# Substitutions in a minibinder against a CheX-like protein from Tumebacillus

The target is a chemotaxis phosphatase CheX-like domain-containing protein from Tumebacillus.

Target sequence: MQVNEVITAILNSAIEGSASVFPFPLTTQKPSLVKTSFPMNATAVLIGVTGDLRGRFLLVAEDSVFASVAESMYGMTLSGEMLNSFVGEIGNIVAGTMATKLSLRKFRVDITPPTVLSGSTTISGFKSAIQVPVDAGERGQLTLLLIFEE

Starting binder sequence: MRRRKRFRLGDKTVTATVVDNPDSDRARIYVAVERDGEIAGLLTFTYDTRTRRARASFVYPPDESEILKAVLKALGL

All structures and effects on binding described here are computed predictions, not experimental measurements.

## 1. Design p.Tyr30Trp

Binder Tyr30, on strand 3, hydrogen-bonds to the backbone of target Val21 and rests against Met73 and Tyr74. Replacing it with tryptophan is predicted to impair binding. The complex can no longer be modelled reliably, perhaps because the larger ring lacks tyrosine's hydroxyl. The starting binder remains the incumbent, the best design so far.

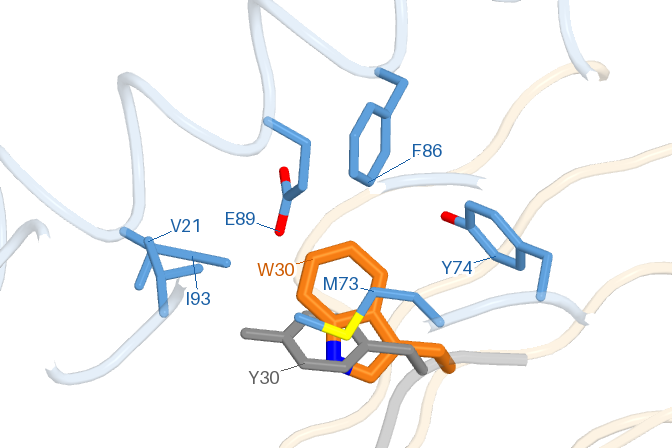
Binder p.Tyr30Trp near target Val21, Met73 and Tyr74, with the old side chain gray, the new one orange and target residues blue. The close-ups each come from a single predicted structure, whose polar contacts are dashed; only those that persist from model to model count as bonds in the text.

## 2. Design p.Leu42Tyr + p.Ser57Asp

Binder Leu42, on strand 4, lies against target Tyr74, Leu78 and Met82, while Ser57, on strand 5, grazes target Glu89. The modelled interface deteriorates with this pair, and the binder's placement becomes uncertain. Tyrosine may crowd the hydrophobic patch, or aspartate may repel Glu89; the two effects cannot be separated.

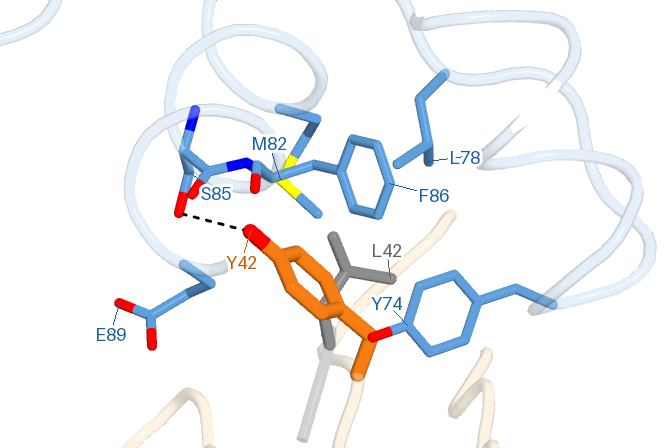
Binder p.Leu42Tyr with target Tyr74, Leu78, Met82 and their neighbours.

## 3. Design p.Glu34Ala

Binder Glu34, on strand 3, leans on Met76 in a target loop. With alanine here, predicted binding is improved, and this design becomes the incumbent. Ala34 keeps the Met76 contact, while binder Thr17 and Tyr30 gain packing against target Pro23 and Val21, respectively. A small nonpolar group probably suits the methionine better than a carboxylate, which is costly to shield from water.

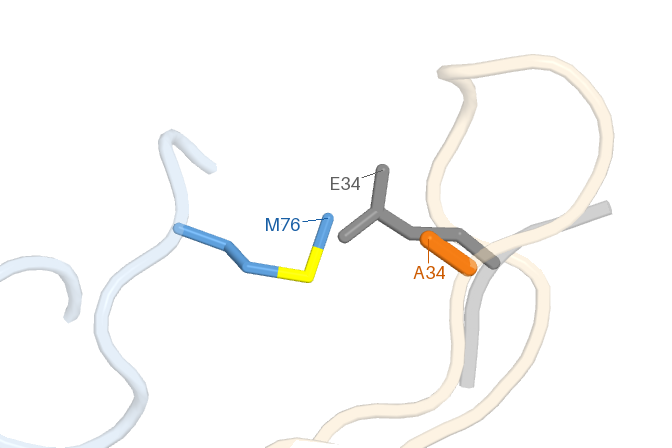
Binder p.Glu34Ala beside target Met76.

## 4. Design p.Leu42Phe + p.Thr44Tyr

Both positions lie on binder strand 4. Leu42 covers target Tyr74, Leu78 and Met82; in the incumbent, Thr44 hydrogen-bonds to target Glu89 and touches Ile93. The substitutions are expected to reduce affinity sharply. No dependable arrangement of the complex emerges. Two added rings may be more than this face can accommodate, though either alone could be responsible.

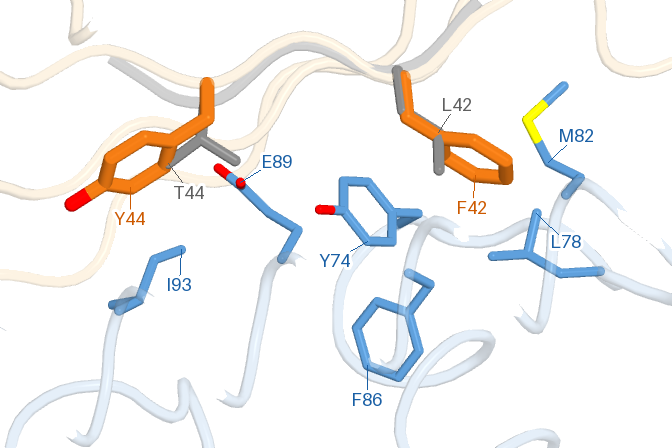
Binder p.Leu42Phe + p.Thr44Tyr, overlaid on the incumbent's pose, with target Tyr74, Leu78, Met82, Glu89 and Ile93.

## 5. Design p.Tyr30Gln

In the incumbent, binder Tyr30 contacts target Val21, Met73 and Tyr74 and bonds to the Val21 backbone. Glutamine is predicted to weaken binding greatly, leaving the binder's position in doubt. Although it can form hydrogen bonds, it is shorter and more flexible than tyrosine, and probably cannot replace the ring's nonpolar surface.

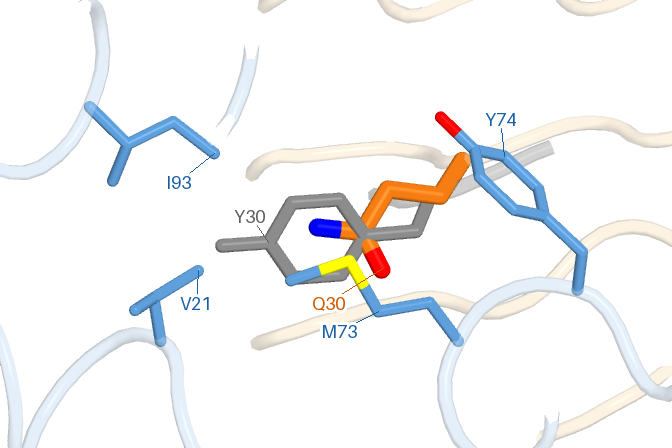
Binder p.Tyr30Gln among target Val21, Met73, Tyr74 and Ile93.

## 6. Design p.Ala34Asp

Binder Ala34, whose target partner is Met76, becomes aspartate. Predicted binding is reduced. Asp34 still reaches Met76 and binder Phe58 picks up target Ser85, but Tyr30 loses its packing against target Val21, and Thr44 shifts its hydrogen bond from target Glu89 to Tyr74. Both acidic residues have now fared worse than alanine, suggesting that negative charge is unwelcome beside this methionine.

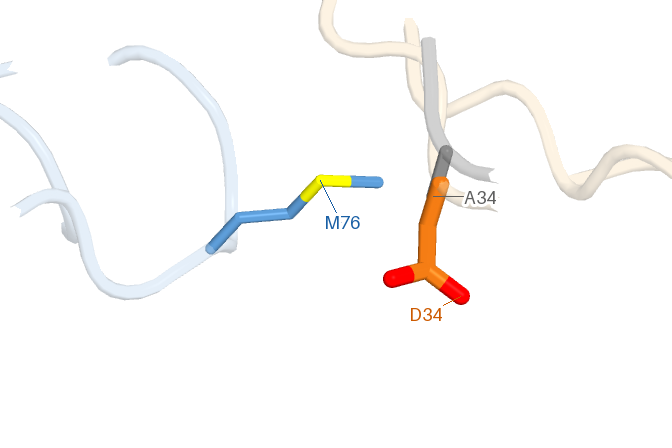
Binder p.Ala34Asp beside target Met76.

## 7. Design p.Arg28Glu + p.Val31Phe

On binder strand 3, Arg28 lies along target Ile93 and hydrogen-bonds to Thr97, whereas Val31 only brushes target Tyr74. The modelled interface deteriorates severely, and no trustworthy pose remains. Glutamate reverses the charge and may be too short to reach Thr97, but the added bulk at position 31 could also disturb the binder's fold.

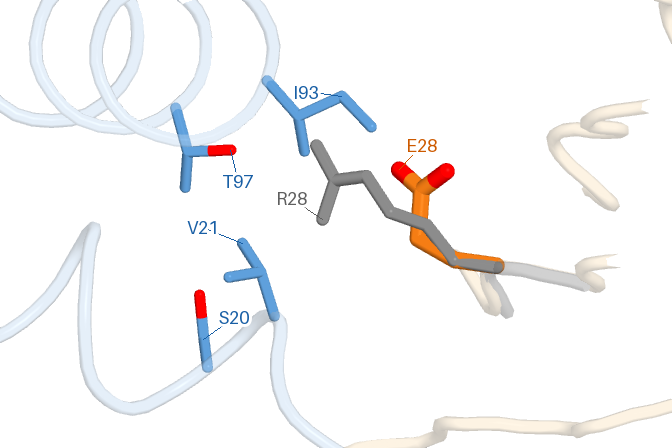
Binder p.Arg28Glu, overlaid on the incumbent's pose, with target Ser20, Val21, Ile93 and Thr97.

## 8. Design p.Tyr30Trp

Tryptophan is now tested in the Ala34 background, where binder Tyr30 bonds to the target's Val21 backbone and touches Val21, Met73 and Tyr74. The substitution is predicted to impair binding. Trp30 keeps Met73 and Tyr74 and adds target Phe86, Glu89, Ile90 and Ile93, yet the Val21 bond disappears. So do the bonds from binder Arg28 to target Thr97 and from Thr44 to target Glu89. Broader packing apparently does not repay the lost polar contacts.

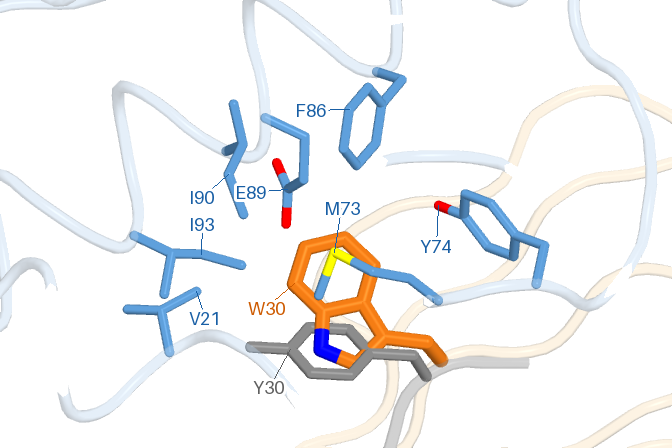
Binder p.Tyr30Trp with target Val21, Met73, Tyr74, Phe86, Glu89, Ile90 and Ile93.

## 9. Design p.Arg4Tyr + p.Tyr30Phe

Binder Arg4, on strand 1, hydrogen-bonds to the backbone of target Ser72, as Tyr30 does to that of Val21. Changing both is expected to reduce affinity greatly. The model cannot settle on a binding mode. Losing both backbone anchors is a plausible cause, but this design does not reveal how much each matters.

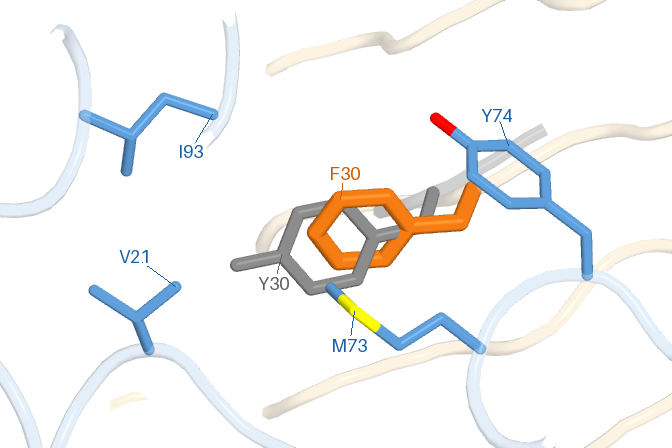
Binder p.Tyr30Phe near target Val21, Met73, Tyr74 and Ile93.

## 10. Design p.Leu42Glu + p.Leu43Tyr

Binder Leu42 sits against target Tyr74, Leu78 and Met82, and its strand 4 neighbour Leu43 makes only glancing contact with Tyr74. Predicted binding is greatly reduced, and the docking becomes unreliable. Burying a carboxylate in a hydrophobic patch is probably costly, although Tyr43 may contribute too.

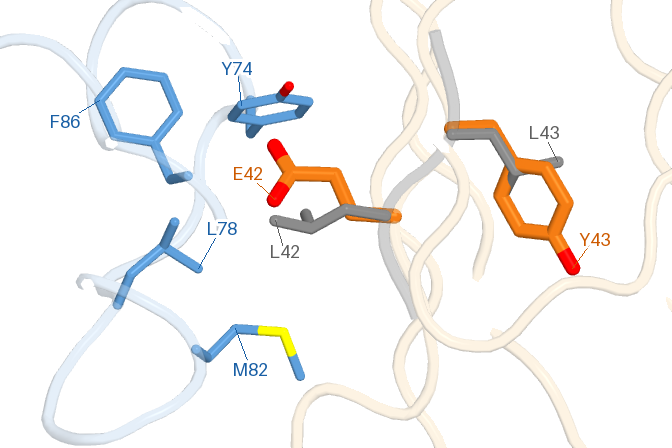
Binder p.Leu42Glu + p.Leu43Tyr, overlaid on the incumbent's pose, with target Tyr74, Leu78, Met82 and Phe86.

## 11. Design p.Ala32Met

Binder Ala32, on strand 3, fits against target Tyr74 and Met76. With methionine, the modelled interface deteriorates markedly. No credible placement is found for the binder. Since both side chains are nonpolar, size is the likely problem: the target seems to approach too closely here to admit a long one.

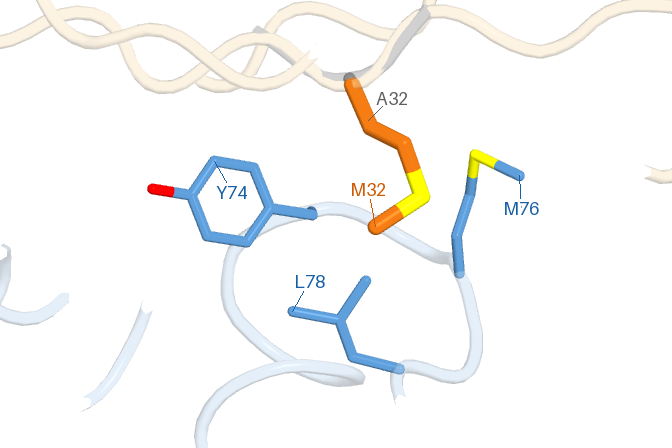
Binder p.Ala32Met, overlaid on the incumbent's pose, with target Tyr74, Met76 and Leu78.

## 12. Design p.Val19Phe + p.Tyr60Met

Binder Val19, on strand 2, meets the target's loop residues Phe22 and Pro23, while Tyr60, on strand 5, meets the helical residues Met82 and Ser85. Together the substitutions are predicted to weaken binding. The resulting pose is too uncertain to interpret. Phenylalanine may overfill the space by the loop, or methionine may cover the helix less well than a flat ring.

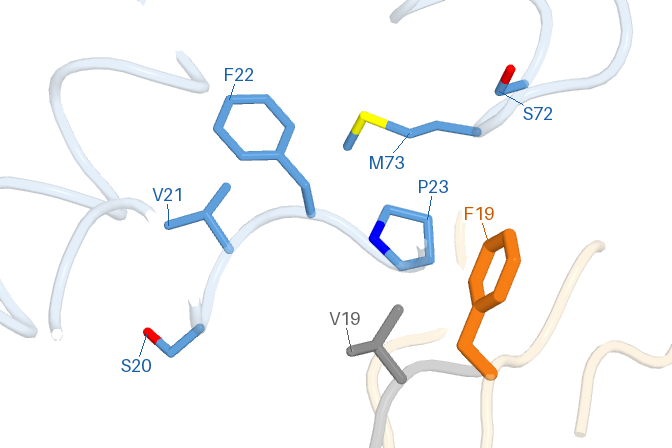
Binder p.Val19Phe near target Val21, Phe22, Pro23 and surrounding residues.

## 13. Design p.Ile39Trp

Binder Ile39, on strand 4, touches target Met76, Leu78 and Met82. Tryptophan here is expected to reduce affinity. It retains both methionines but loses Leu78, and binder Ala34 parts from target Met76. The rigid indole may fit this patch less snugly than a branched aliphatic chain and displace nearby contacts.

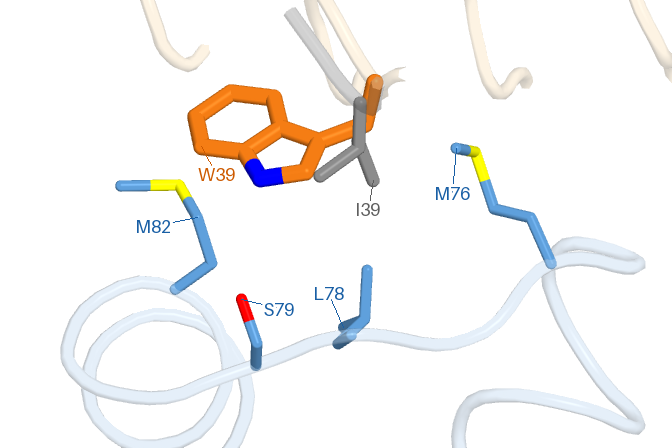
Binder p.Ile39Trp with target Met76, Leu78, Ser79 and Met82.

## 14. Design p.Thr15Ile + p.Ala32Gly

Binder Thr15, on strand 2, skims target Tyr74, and Ala32 nestles against target Tyr74 and Met76. This pair is predicted to strengthen binding substantially, and it joins Ala34 in the new incumbent.

Ile15 now rests on target Gly75, while Gly32 keeps only faint contact with Tyr74 and Met76. Binder Leu42 gains target Met76, Val59 gains target Phe86, and Thr44 bonds to target Tyr74 instead of Glu89. Binder Tyr30 and Ile39 give up packing against target Val21 and Leu78, respectively. Isoleucine may supply a better nonpolar cover for the loop, and glycine may let that loop settle closer, consistent with the methionine result at position 32. Neither substitution is tested alone, so the credit belongs to the pair.

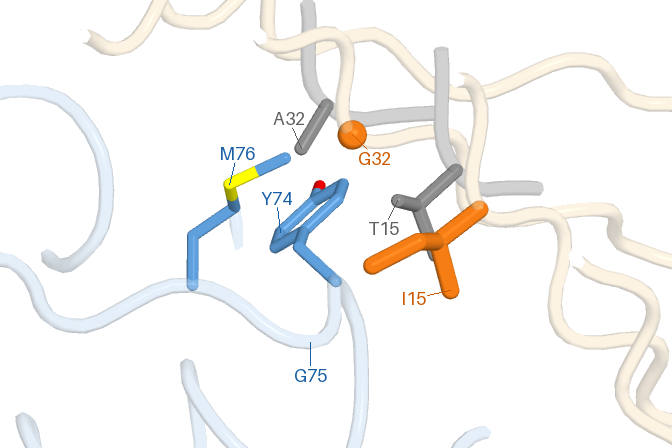
Binder p.Thr15Ile + p.Ala32Gly with target Tyr74, Gly75 and Met76.

## 15. Design p.Arg2Met + p.Ala40Ile

Binder Arg2, on strand 1, lies against target Pro23; Ala40, on strand 4, has no consistent target partner. The modelled interface deteriorates. Met2 preserves the Pro23 contact and Ile40 just reaches target Met82. Binder Leu42 loses target Met76, and Ser57 loses a hydrogen bond that it makes to target Glu89 in the incumbent. Other packing is gained, including binder Ile15 against target Met76, so the contacts offer no clear explanation.

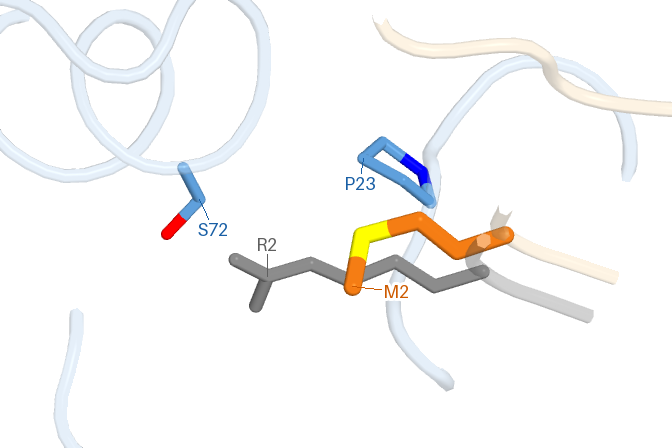
Binder p.Arg2Met near target Pro23 and Ser72.

## 16. Design p.Tyr30Phe

This substitution removes only the hydroxyl of binder Tyr30, which in the incumbent bonds to the target's Val21 backbone and contacts Met73 and Tyr74. Predicted binding is greatly reduced. Phe30 keeps both packing partners and adds target Ile93, but the Val21 bond is gone, and a new one from binder Arg4 to the target's Glu71 backbone does not compensate. Together with the tryptophan and glutamine results, this suggests that the site needs a hydroxyl held in place by a ring.

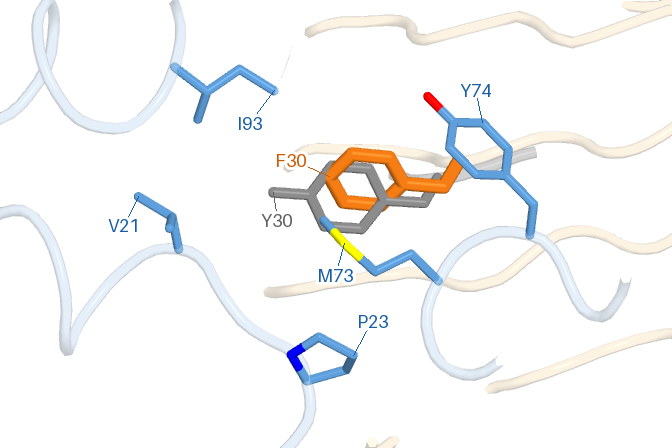
Binder p.Tyr30Phe with target Val21, Pro23, Met73, Tyr74 and Ile93.

## 17. Design p.Val59Arg

In the incumbent, binder Val59, on strand 5, sits against target Ser85, Phe86 and Glu89. Arginine is predicted to impair binding. It forms no lasting target contact, not even a salt bridge with Glu89. Binder Ser57 also loses its bond to that glutamate, and Leu42 loses target Met76. A compact nonpolar side chain apparently suits this helix face better than a long charged one.

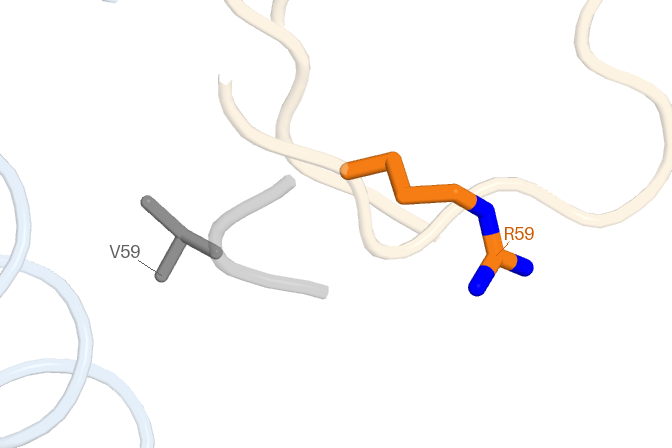
Binder p.Val59Arg, with the incumbent overlaid on the new pose and no target residue near enough to be drawn.

## The final design and what the target favors

The best binder is design 14, carrying p.Thr15Ile + p.Ala32Gly + p.Glu34Ala. Its interface is modelled with confidence, and its predicted binding is much improved over the start.

Final binder sequence: MRRRKRFRLGDKTVIATVVDNPDSDRARIYVGVARDGEIAGLLTFTYDTRTRRARASFVYPPDESEILKAVLKALGL

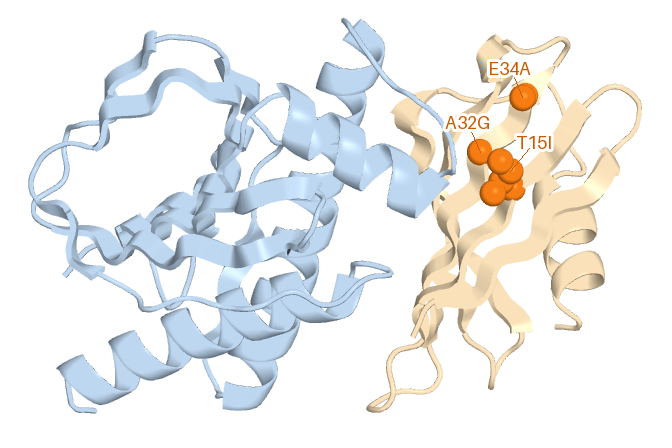
The final complex, with the target pale blue, the binder pale orange and the side chains that differ from the start as orange spheres.

The predictions favor a sheet that covers the target's hydrophobic surface from Met73 to Met82, secured by well-placed hydrogen bonds. The clearest requirement is tyrosine at binder position 30, bonded to the target's Val21 backbone. Binder Arg4 and Thr17 also bond to the target backbone, at Ser72 and Met73, while Arg28, Thr44 and Ser57 bond to target Thr97, Tyr74 and Glu89. These are present in the best model, but none is tested alone.

Near the target's Tyr74 and Met76, the predictions favor small, uncharged binder residues: alanine at 34, and glycine at 32 together with isoleucine at 15. Aliphatic side chains suit the surrounding surface, with binder Ile39 and Leu42 over target Met76 and Met82, Val59 against target Phe86, and Val19 against target Phe22 and Pro23. The evidence for positions 19 and 42 comes only from paired substitutions.

The changes to avoid, by these predictions, are loss of the binder's Tyr30 hydroxyl, acidic residues at 34, a long side chain at 32, tryptophan at 39 and arginine at 59. Extra bulk, even when it touches more of the target, appears to be a poor exchange for a close fit and an intact backbone hydrogen bond.